The target is a bacterial cupin type-2 domain-containing protein, with the sequence: MKKCVDYFKEAEFLEEALNKVTHIKTEELGSDVYYFKSGQVLDFHRHKSDQIFFVLKGEGTFYLEDQDGNTEQYDVRPGFSMLAPKTVWHKLVNTGSDELIAVQVTYLPTDLEQKK

The starting antibody Fv, with each chain numbered sequentially: VH: DVQLQESGPSLVKPSQTLSLTCSVTGDSITSNPWSWIRKFPGNRLEYMGYVDYDGNTSYNPSLKSRISITRDTSKNQYYLDLNSVTTEDTATYYCANNSNGYWGQGTLVTVSA VL: DIVLTQSPATLSVTPGNSVSLSCRASQSISKMLHWYQQKSHESPRLLIKFASMSVSGIPSRFSGSGSGTDFTLSINSVETEDFGMYFCQQTFTRYRTFGGGTKLEIK

Modelled complex:
Amino acid sequence: MKKCVDYFKEAEFLEEALNKVTHIKTEELGSDVYYFKSGQVLDFHRHKSDQIFFVLKGEGTFYLEDQDGNTEQYDVRPGFSMLAPKTVWHKLVNTGSDELIAVQVTYLPTDLEQKK
Amino acid sequence: DVQLQESGPSLVKPSQTLSLTCSVTGDSITSNPWSWIRKFPGNRLEYMGYVDYDGNTSYNPSLKSRISITRDTSKNQYYLDLNSVTTEDTATYYCANNSNGYWGQGTLVTVSA
Amino acid sequence: DIVLTQSPATLSVTPGNSVSLSCRASQSISKMLHWYQQKSHESPRLLIKFASMSVSGIPSRFSGSGSGTDFTLSINSVETEDFGMYFCQQTFTRYRTFGGGTKLEIK
Repeated sequence: MKKCVDYFKEAEFLEEALNKVTHIKTEELGSDVYYFKSGQVLDFHRHKSDQIFFVLKGEGTFYLEDQDGNTEQYDVRPGFSMLAPKTVWHKLVNTGSDELIAVQVTYLPTDLEQKK
Repeated sequence: DVQLQESGPSLVKPSQTLSLTCSVTGDSITSNPWSWIRKFPGNRLEYMGYVDYDGNTSYNPSLKSRISITRDTSKNQYYLDLNSVTTEDTATYYCANNSNGYWGQGTLVTVSA
Repeated sequence: DIVLTQSPATLSVTPGNSVSLSCRASQSISKMLHWYQQKSHESPRLLIKFASMSVSGIPSRFSGSGSGTDFTLSINSVETEDFGMYFCQQTFTRYRTFGGGTKLEIK
């Protein structure tokens, strides 16, 4: 398990989809970094745990939708932090022309997988 | 190279449950939301729902009492269950990657007595 | 619920001419609108994402424009392989609604 990571040096962008990488994870704390080429999306999803995102590079648009259909939208750039509250649907999109890098931190567990 | 393949019965009787499997290769089913979409006779597309990165689901409200989407991360598969089908559920069913335009080839399911 | 209205339902065109296909949303969906092509016996193919962003492997004669409620797919110099169905889809909400489609056919 890595205890220190350089997200810019470790960056890898994929042609087919955003690249989500887990470098740091403990039993209680999770962190993922997301590497987006232009037009790539972290689509609407939700968790049991609150999540905080940080924009490290580039610009994007952050969306929230609650269970009642209330919506929020934020244009974000480096230095922004974004809260995805537990149970609220959230989406992050690289709507620009340059690369977007965002890191997310949350407490675990986020959700139980539904199994068939 | 992402590939999706639908499998399941081609004929289902009214009032039964339609059950389909999507097998995914070239990507992990935890890396994207994965969808079920159907095309009716007459070329109308209906988005049925998806399972997200953590296994949470979002369903088309018109189907919410009948639909279940589940997954098995160890098999890299996800599933559609549609309960209480009628002849109006006859359609070509597609599994798809929600954000990147990857679709299975589709499987025609006919609901008939 | 977001309704996408595509017009015309059918568009007849002579190969070599240019066409525009319309998709109108019942409320603003920002740029969260995507265009698909579906030919007979094929799965849908993504042509344009986020209203105007090109997709790798798609011919440059396909382009998209619009934001908010009014969106256009343009095909410059239609080729014979372009005939088929065209659908718009919104991803502004988690319900990801499709439009009713436009059939592009030879005149």

The structures and binding effects described here all come from computation rather than measurement.

In what direction, if any, would heavy Pro33→Asn move predicted binding? Sharply downward. Pro33, in CDR-H1, rests against the target's Asp43, and the variant has no dependable pose from which to read new contacts. A polar amide may be a poor substitute for a nonpolar surface here. The starting design remains the incumbent, the best design so far and the one each trial modifies.

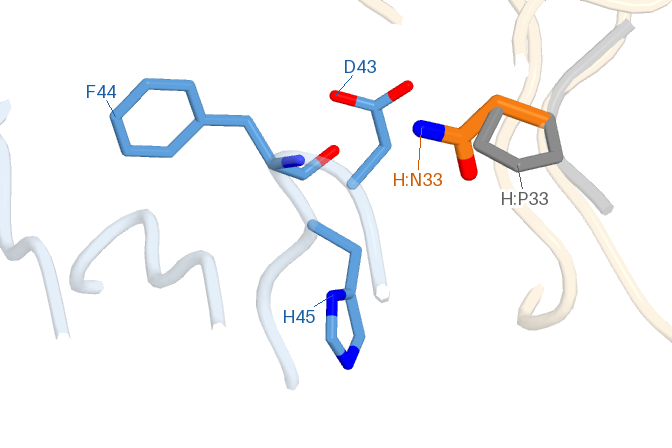
Heavy Pro33→Asn is overlaid on the incumbent's pose near target Asp43, Phe44 and His45, with the old side chain gray, the new one orange and target residues blue. These views use one predicted model apiece and draw its polar contacts as dashes; a bond that most other predictions lack is treated as absent in the text.

Does the variant with heavy Tyr53→Phe, light Met32→Asp and light Phe50→Thr show enhanced predicted affinity over the incumbent? No, greatly diminished. Heavy Tyr53 (CDR-H2) lies against target Leu42 and His45 and hydrogen-bonds to the backbone of Asp43. Light Met32 (CDR-L1) touches target Tyr63, while light Phe50 (CDR-L2) covers target Gly39, Val41 and Val93. The trial removes a hydroxyl, adds a charge and gives up an aromatic ring all at once. With no reliable pose, the blame cannot be divided, and all three mutations are dropped.

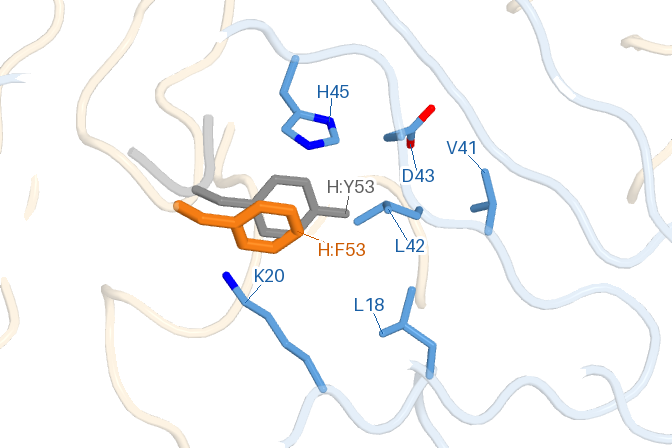
Heavy Tyr53→Phe is overlaid on the incumbent's pose beside target Leu42, Asp43 and His45.

Does light Ser30→Val represent an improvement in modelled binding? No, a large regression. This CDR-L1 serine only grazes target Tyr63 and Gln73, and the variant cannot be placed with confidence. Such faint contacts do not explain the loss, though a branched, nonpolar side chain might sit badly beside these polar groups. Serine stays.

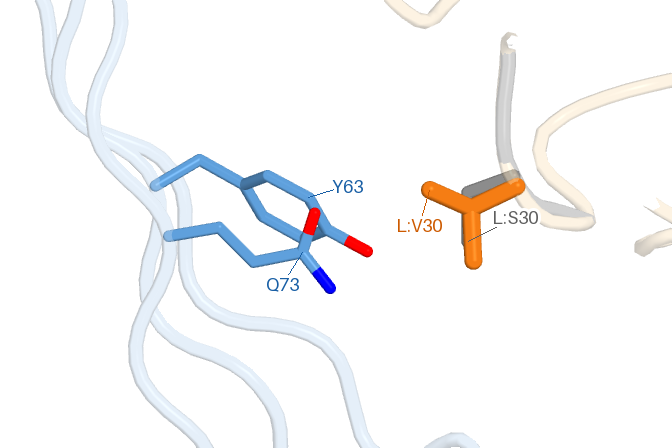
Light Ser30→Val is overlaid on the incumbent's pose near target Tyr63 and Gln73.

After light Phe92→Trp, Thr93→Gly and Arg94→His, how well is this binder expected to bind? Probably far less well than before. In CDR-L3, Phe92 leans on target Tyr63 and Thr93 brushes target Phe44 and Glu65. Arg94 lies against target Phe44 and Trp89 and forms a salt bridge with Glu65. Histidine is shorter and mostly neutral, so it would struggle to keep that bridge, but the bulkier tryptophan or the flexible glycine could also be responsible. No convincing pose emerges, and the set is discarded.

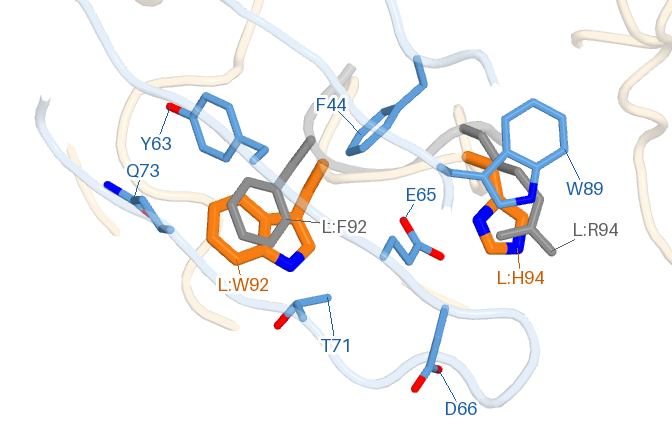
Light Arg94→His and Phe92→Trp are overlaid on the incumbent's pose among target Phe44, Tyr63, Glu65 and Trp89.

Is heavy Asn100→Gly predicted to give a stronger binder, a weaker binder or no change? A much weaker binder. Asn100, in CDR-H3, hydrogen-bonds to the backbone of target Glu16. Glycine has no side chain to offer and may also loosen the loop, either of which could explain why the variant finds no settled position. Asparagine is retained.

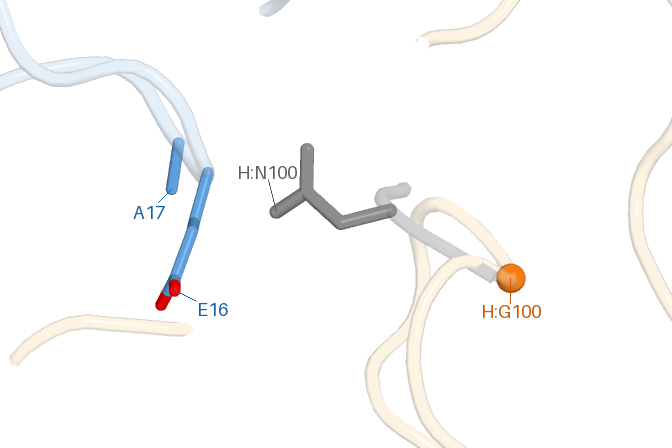
Heavy Asn100→Gly is overlaid on the incumbent's pose next to target Glu16 and Ala17.

Is computed binding increased, decreased or unchanged by heavy Tyr50→His? Greatly decreased. This CDR-H2 tyrosine hydrogen-bonds to the backbone of target Phe44 and packs against Trp89. Histidine is also aromatic and can form hydrogen bonds, but it probably lacks the reach for this one. Its own contacts are uncertain, and the incumbent keeps tyrosine.

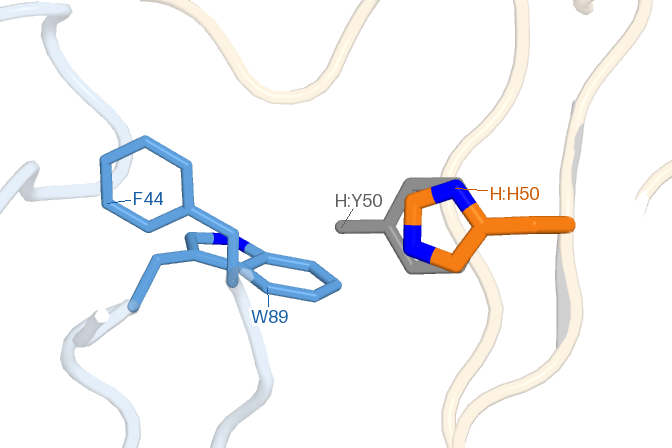
Heavy Tyr50→His is overlaid on the incumbent's pose beside target Phe44 and Trp89.

Which way, if at all, would light Met53→Arg shift predicted binding? Steeply downward. Met53, in CDR-L2, lies against target Gly39 and Thr95, neither of which offers a charged partner. Arginine may therefore bring a charge that is costly to bury, although no trustworthy pose is available to check this. The mutation is set aside.

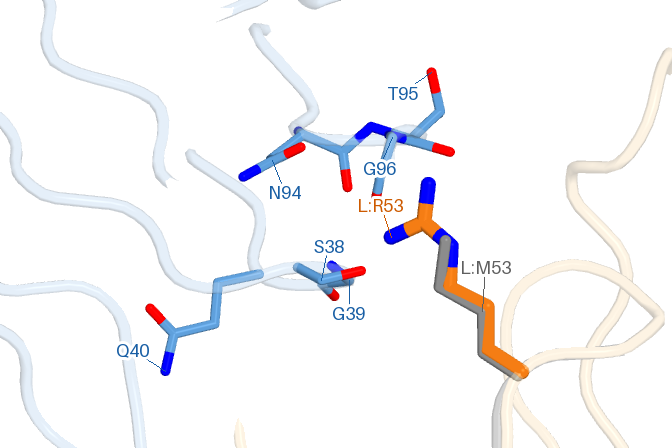
Light Met53→Arg is overlaid on the incumbent's pose near target Gly39 and Thr95.

Does heavy Asp54→Gly enhance the modelled affinity? No, it diminishes it severely. Asp54, in CDR-H2, sits close to the like charge of target Asp111, so removing it could look attractive. However, it also touches and hydrogen-bonds to target His47. The variant has no clear binding pose, which suggests that the His47 contact, or the shape of the loop, matters more than the repulsion. Aspartate stays.

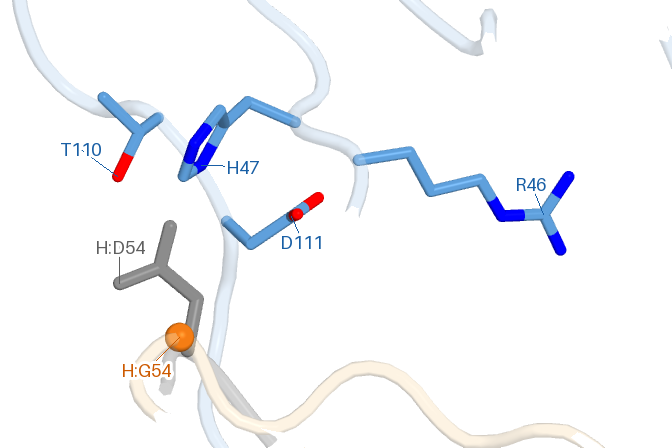
Heavy Asp54→Gly is overlaid on the incumbent's pose near target His47 and Asp111.

Do heavy Pro33→Ile, heavy Ser58→Lys and light Thr91→Asn together improve predicted binding? No, they are a major step back. Heavy Pro33 meets target Asp43, heavy Ser58 (CDR-H2) sits against target Trp89, and light Thr91 (CDR-L3) uses its backbone to hydrogen-bond to target Lys91. A long lysine might crowd Trp89, but the variant's placement is unresolved and the trial cannot single out a cause. None of the three is kept.

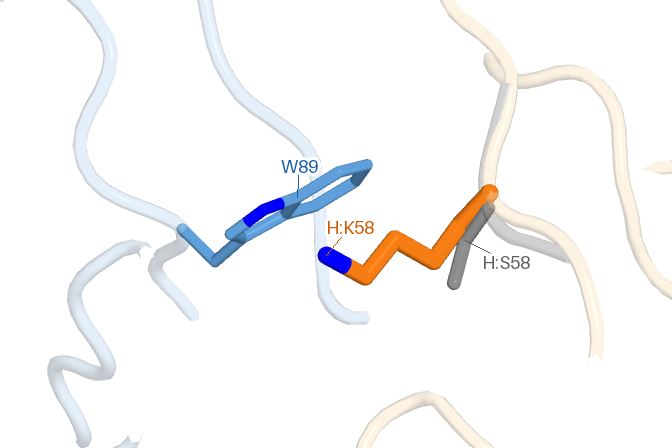
Heavy Ser58→Lys is overlaid on the incumbent's pose beside target Trp89.

After heavy Tyr53→Val, how well should this binder bind, going by the prediction? Probably much less well. Valine has neither the broad ring that tyrosine lays against target Leu42 and His45 nor a hydroxyl for the backbone of Asp43, and it yields no credible pose. The earlier phenylalanine variant also lacked the hydroxyl, but it carried other mutations, so the separate values of ring and hydroxyl remain unknown. Tyrosine is kept.

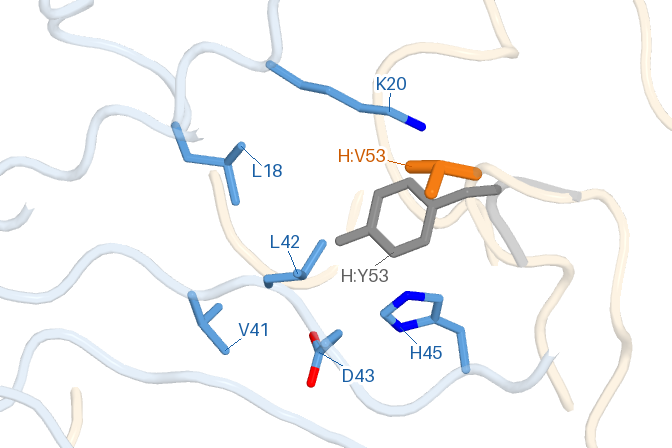
Heavy Tyr53→Val is overlaid on the incumbent's pose near target Leu42, Asp43 and His45.

Would heavy Asp52→Asn, Asp54→Asn and Thr57→Lys make a stronger binder, a weaker binder or no change in the model? A far weaker binder. Asp52 touches target His45 and hydrogen-bonds to the backbone of Arg46, Asp54 engages target His47, and Thr57 just skims target Trp89. Together the mutations make CDR-H2 considerably more positive, which may not suit a stretch bearing histidines and an arginine. That is only an inference, since the pose is undetermined, and the incumbent stands.

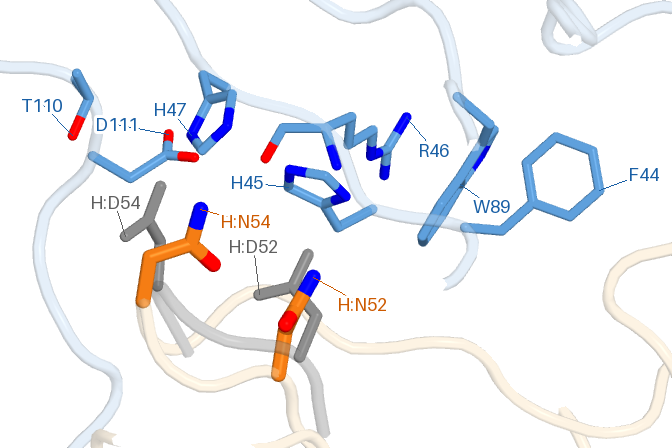
Heavy Asp52→Asn and Asp54→Asn are overlaid on the incumbent's pose along target His45, Arg46 and His47.

Do heavy Asn56→Ser, heavy Tyr102→Phe and light Phe92→Ile leave predicted binding increased, decreased or unchanged? Decreased, by a wide margin. Heavy Asn56 (CDR-H2) packs against target Arg46 and hydrogen-bonds to its backbone and to Asp111. Heavy Tyr102 (CDR-H3) rests on target Glu16, and light Phe92 on target Tyr63. Each replacement is smaller, so lost contact is plausible, but the variant cannot be positioned well enough to say where. The set is abandoned.

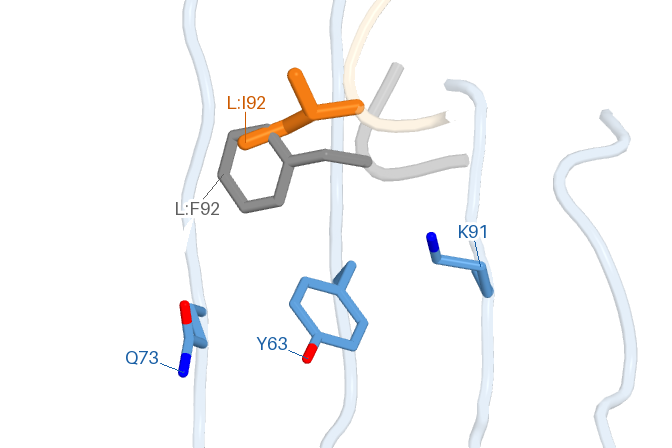
Light Phe92→Ile is overlaid on the incumbent's pose near target Tyr63, Gln73 and Lys91.

In what direction, if any, would light Met53→Ser move computed binding? Downward, though less steeply than with arginine. Serine is probably too short to cover target Gly39 and Thr95, and again the pose is uncertain. Since a long charged residue and a small polar one both fall behind, the site seems to prefer methionine's nonpolar bulk, which is retained.

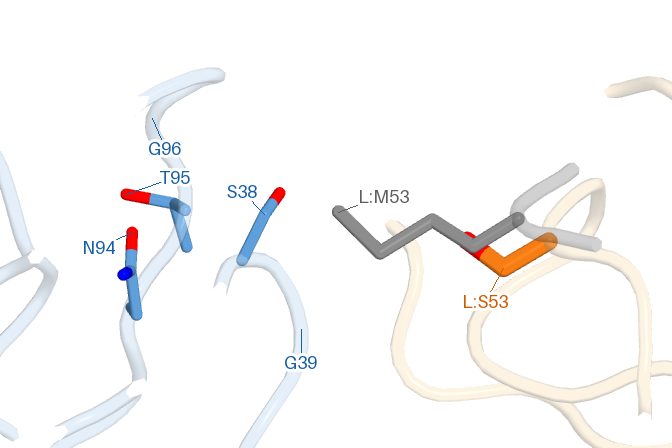
Light Met53→Ser is shown near target Gly39 and Thr95.

Does the heavy Tyr102→Trp variant show enhanced predicted affinity? Yes, enhanced. Tryptophan packs against target Glu16 as tyrosine did, and its larger ring system may cover more of that residue. Elsewhere, light Lys49 in the framework gains a hydrogen bond to the backbone of target Gly39, so a small adjustment of the whole interface may contribute. This variant becomes the incumbent.

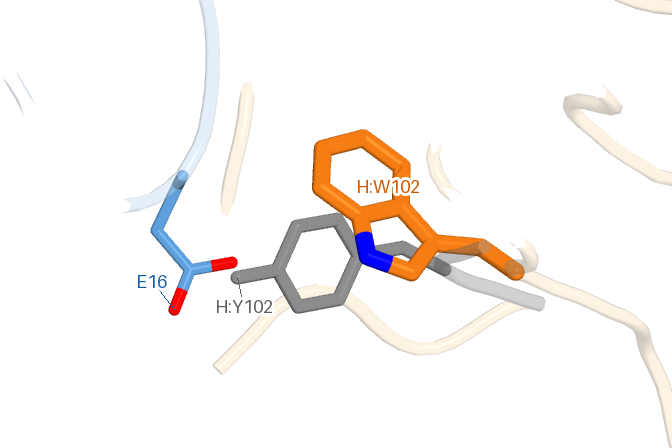
Heavy Tyr102→Trp is shown beside target Glu16.

Does light Met32→Glu represent an improvement in modelled binding? Yes, a large improvement. Methionine simply packed against target Tyr63. Glutamate keeps that packing, adds a hydrogen bond to Tyr63 and forms a salt bridge with target Lys91. These gains seem to outweigh the loss of the new light Lys49 hydrogen bond and the approach of heavy Asp1 to the like-charged target Glu16. Aspartate at light position 32 might be too short to do the same, but it was tried only alongside other mutations. Glu32 joins heavy Trp102 in the new incumbent.

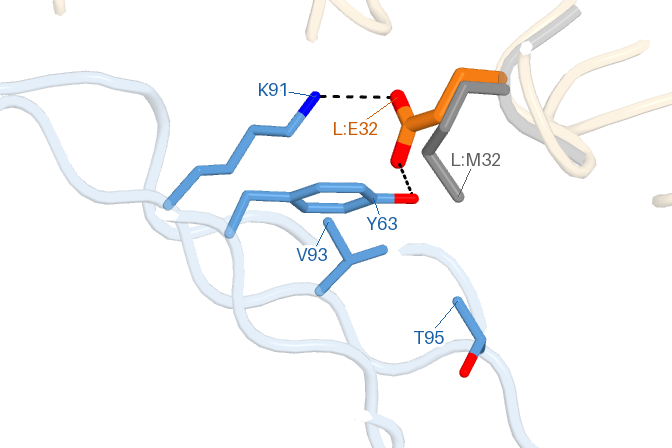
Light Met32→Glu is shown with target Tyr63 and Lys91.

After light Phe92→Leu, Thr93→His and Arg96→Gly, how well is this binder expected to bind? Probably less well than before. In the current incumbent, Phe92 touches target Tyr63 and Thr71, whereas leucine keeps only Tyr63. Thr93 packs against target Glu65, which histidine merely grazes. Glycine gives up the salt bridge from Arg96 to target Asp43. Heavy Ser99 also loses its hydrogen bond to Asp43 while gaining contact with target Val41, and heavy Asn56 no longer packs on target Arg46. The weakened hold on Asp43 is a likely contributor, though no mutation is isolated. The incumbent is unchanged.

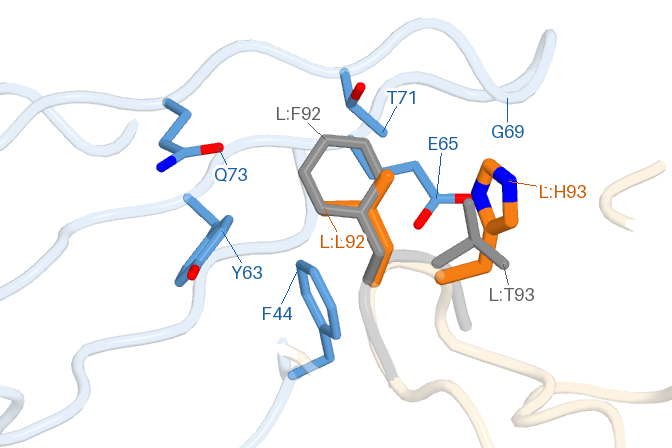
Light Phe92→Leu and Thr93→His are shown near target Tyr63, Glu65 and Thr71.

Are heavy Asn56→Asp, light Tyr95→Phe and light Arg96→Lys predicted to give a stronger binder, a weaker binder or no change? A stronger binder. Heavy Asn56 had been hydrogen-bonding to the backbone of target Arg46 and touching Arg46 and Leu112, and aspartate trades this for a salt bridge with Arg46. Light Lys96 preserves the bridge to target Asp43. Light Tyr95 scarcely reached target Glu65 and Gln67, and phenylalanine makes no lasting contact. Meanwhile, heavy Tyr50 and Ser58 lose their packing on target Trp89, and heavy Asp52 loses its hydrogen bond to the Arg46 backbone. The new charge pair is an appealing explanation, but the credit belongs to the set, and all three mutations are carried forward.

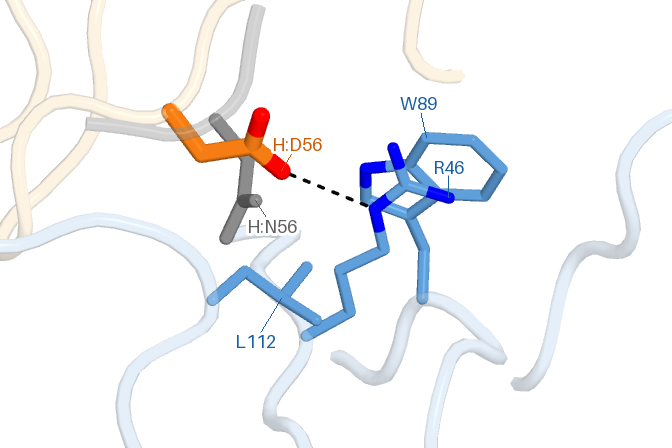
Heavy Asn56→Asp is shown with target Arg46, Trp89 and Leu112.

Is computed binding increased, decreased or unchanged by heavy Pro33→Ile alone? Essentially unchanged. Isoleucine rests against target Asp43 just as proline does. Set beside the asparagine result, this suggests that nonpolar character matters more than proline's ring. It also points toward the other mutations in the earlier trial containing Ile33, although the incumbent has changed since then. With nothing gained, proline stays.

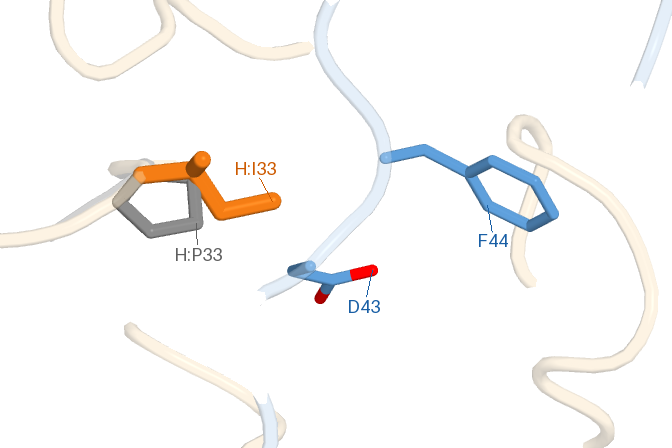
Heavy Pro33→Ile is shown next to target Asp43 and Phe44.

The best design overall carries heavy Asn56→Asp and Tyr102→Trp with light Met32→Glu, Tyr95→Phe and Arg96→Lys. It has a confidently modelled interface and is predicted to bind far better than the starting antibody.

Its sequence is: VH: DVQLQESGPSLVKPSQTLSLTCSVTGDSITSNPWSWIRKFPGNRLEYMGYVDYDGDTSYNPSLKSRISITRDTSKNQYYLDLNSVTTEDTATYYCANNSNGWWGQGTLVTVSA VL: DIVLTQSPATLSVTPGNSVSLSCRASQSISKELHWYQQKSHESPRLLIKFASMSVSGIPSRFSGSGSGTDFTLSINSVETEDFGMYFCQQTFTRFKTFGGGTKLEIK

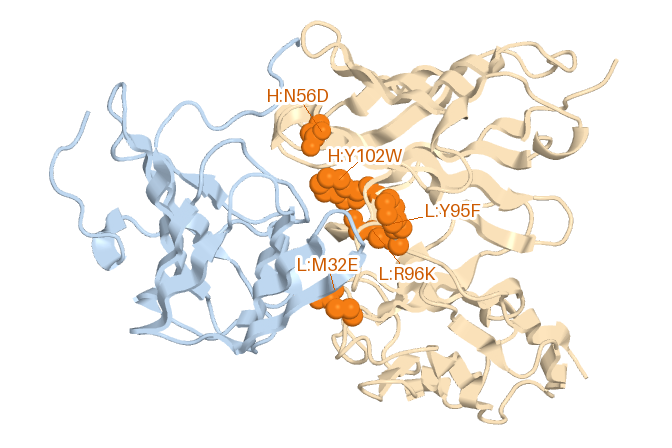
The whole final complex is shown with the target pale blue, the binder pale orange and the side chains that differ from the start as orange spheres.

What, then, does this target want from a binder? The predictions favor opposite charges placed within reach of its charged side chains. The clearest case is glutamate at light 32, which engages both target Lys91 and Tyr63. The best design also pairs heavy Asp56 with target Arg46, light Arg94 with target Glu65, and light Lys96 with target Asp43, where arginine makes the same bridge.

Around these pairs, the predictions favor aromatic and nonpolar cover. Tyrosines at heavy 50 and 53 hydrogen-bond to the target's backbone at Phe44 and Asp43, and tryptophan suits heavy 102, against target Glu16. Light Phe50 and Met53 cover the patch around target Gly39, light Phe92 rests on target Tyr63, and heavy 33 accepts proline or isoleucine.

The changes to avoid, as modelled, are shrinking those tyrosines, placing polar or charged residues at heavy 33 or light 53, and reducing heavy Asp54 or Asn100 to glycine. Even light Ser30, which hardly touches the target at first, is best left polar, and in the final model it hydrogen-bonds to target Gln73.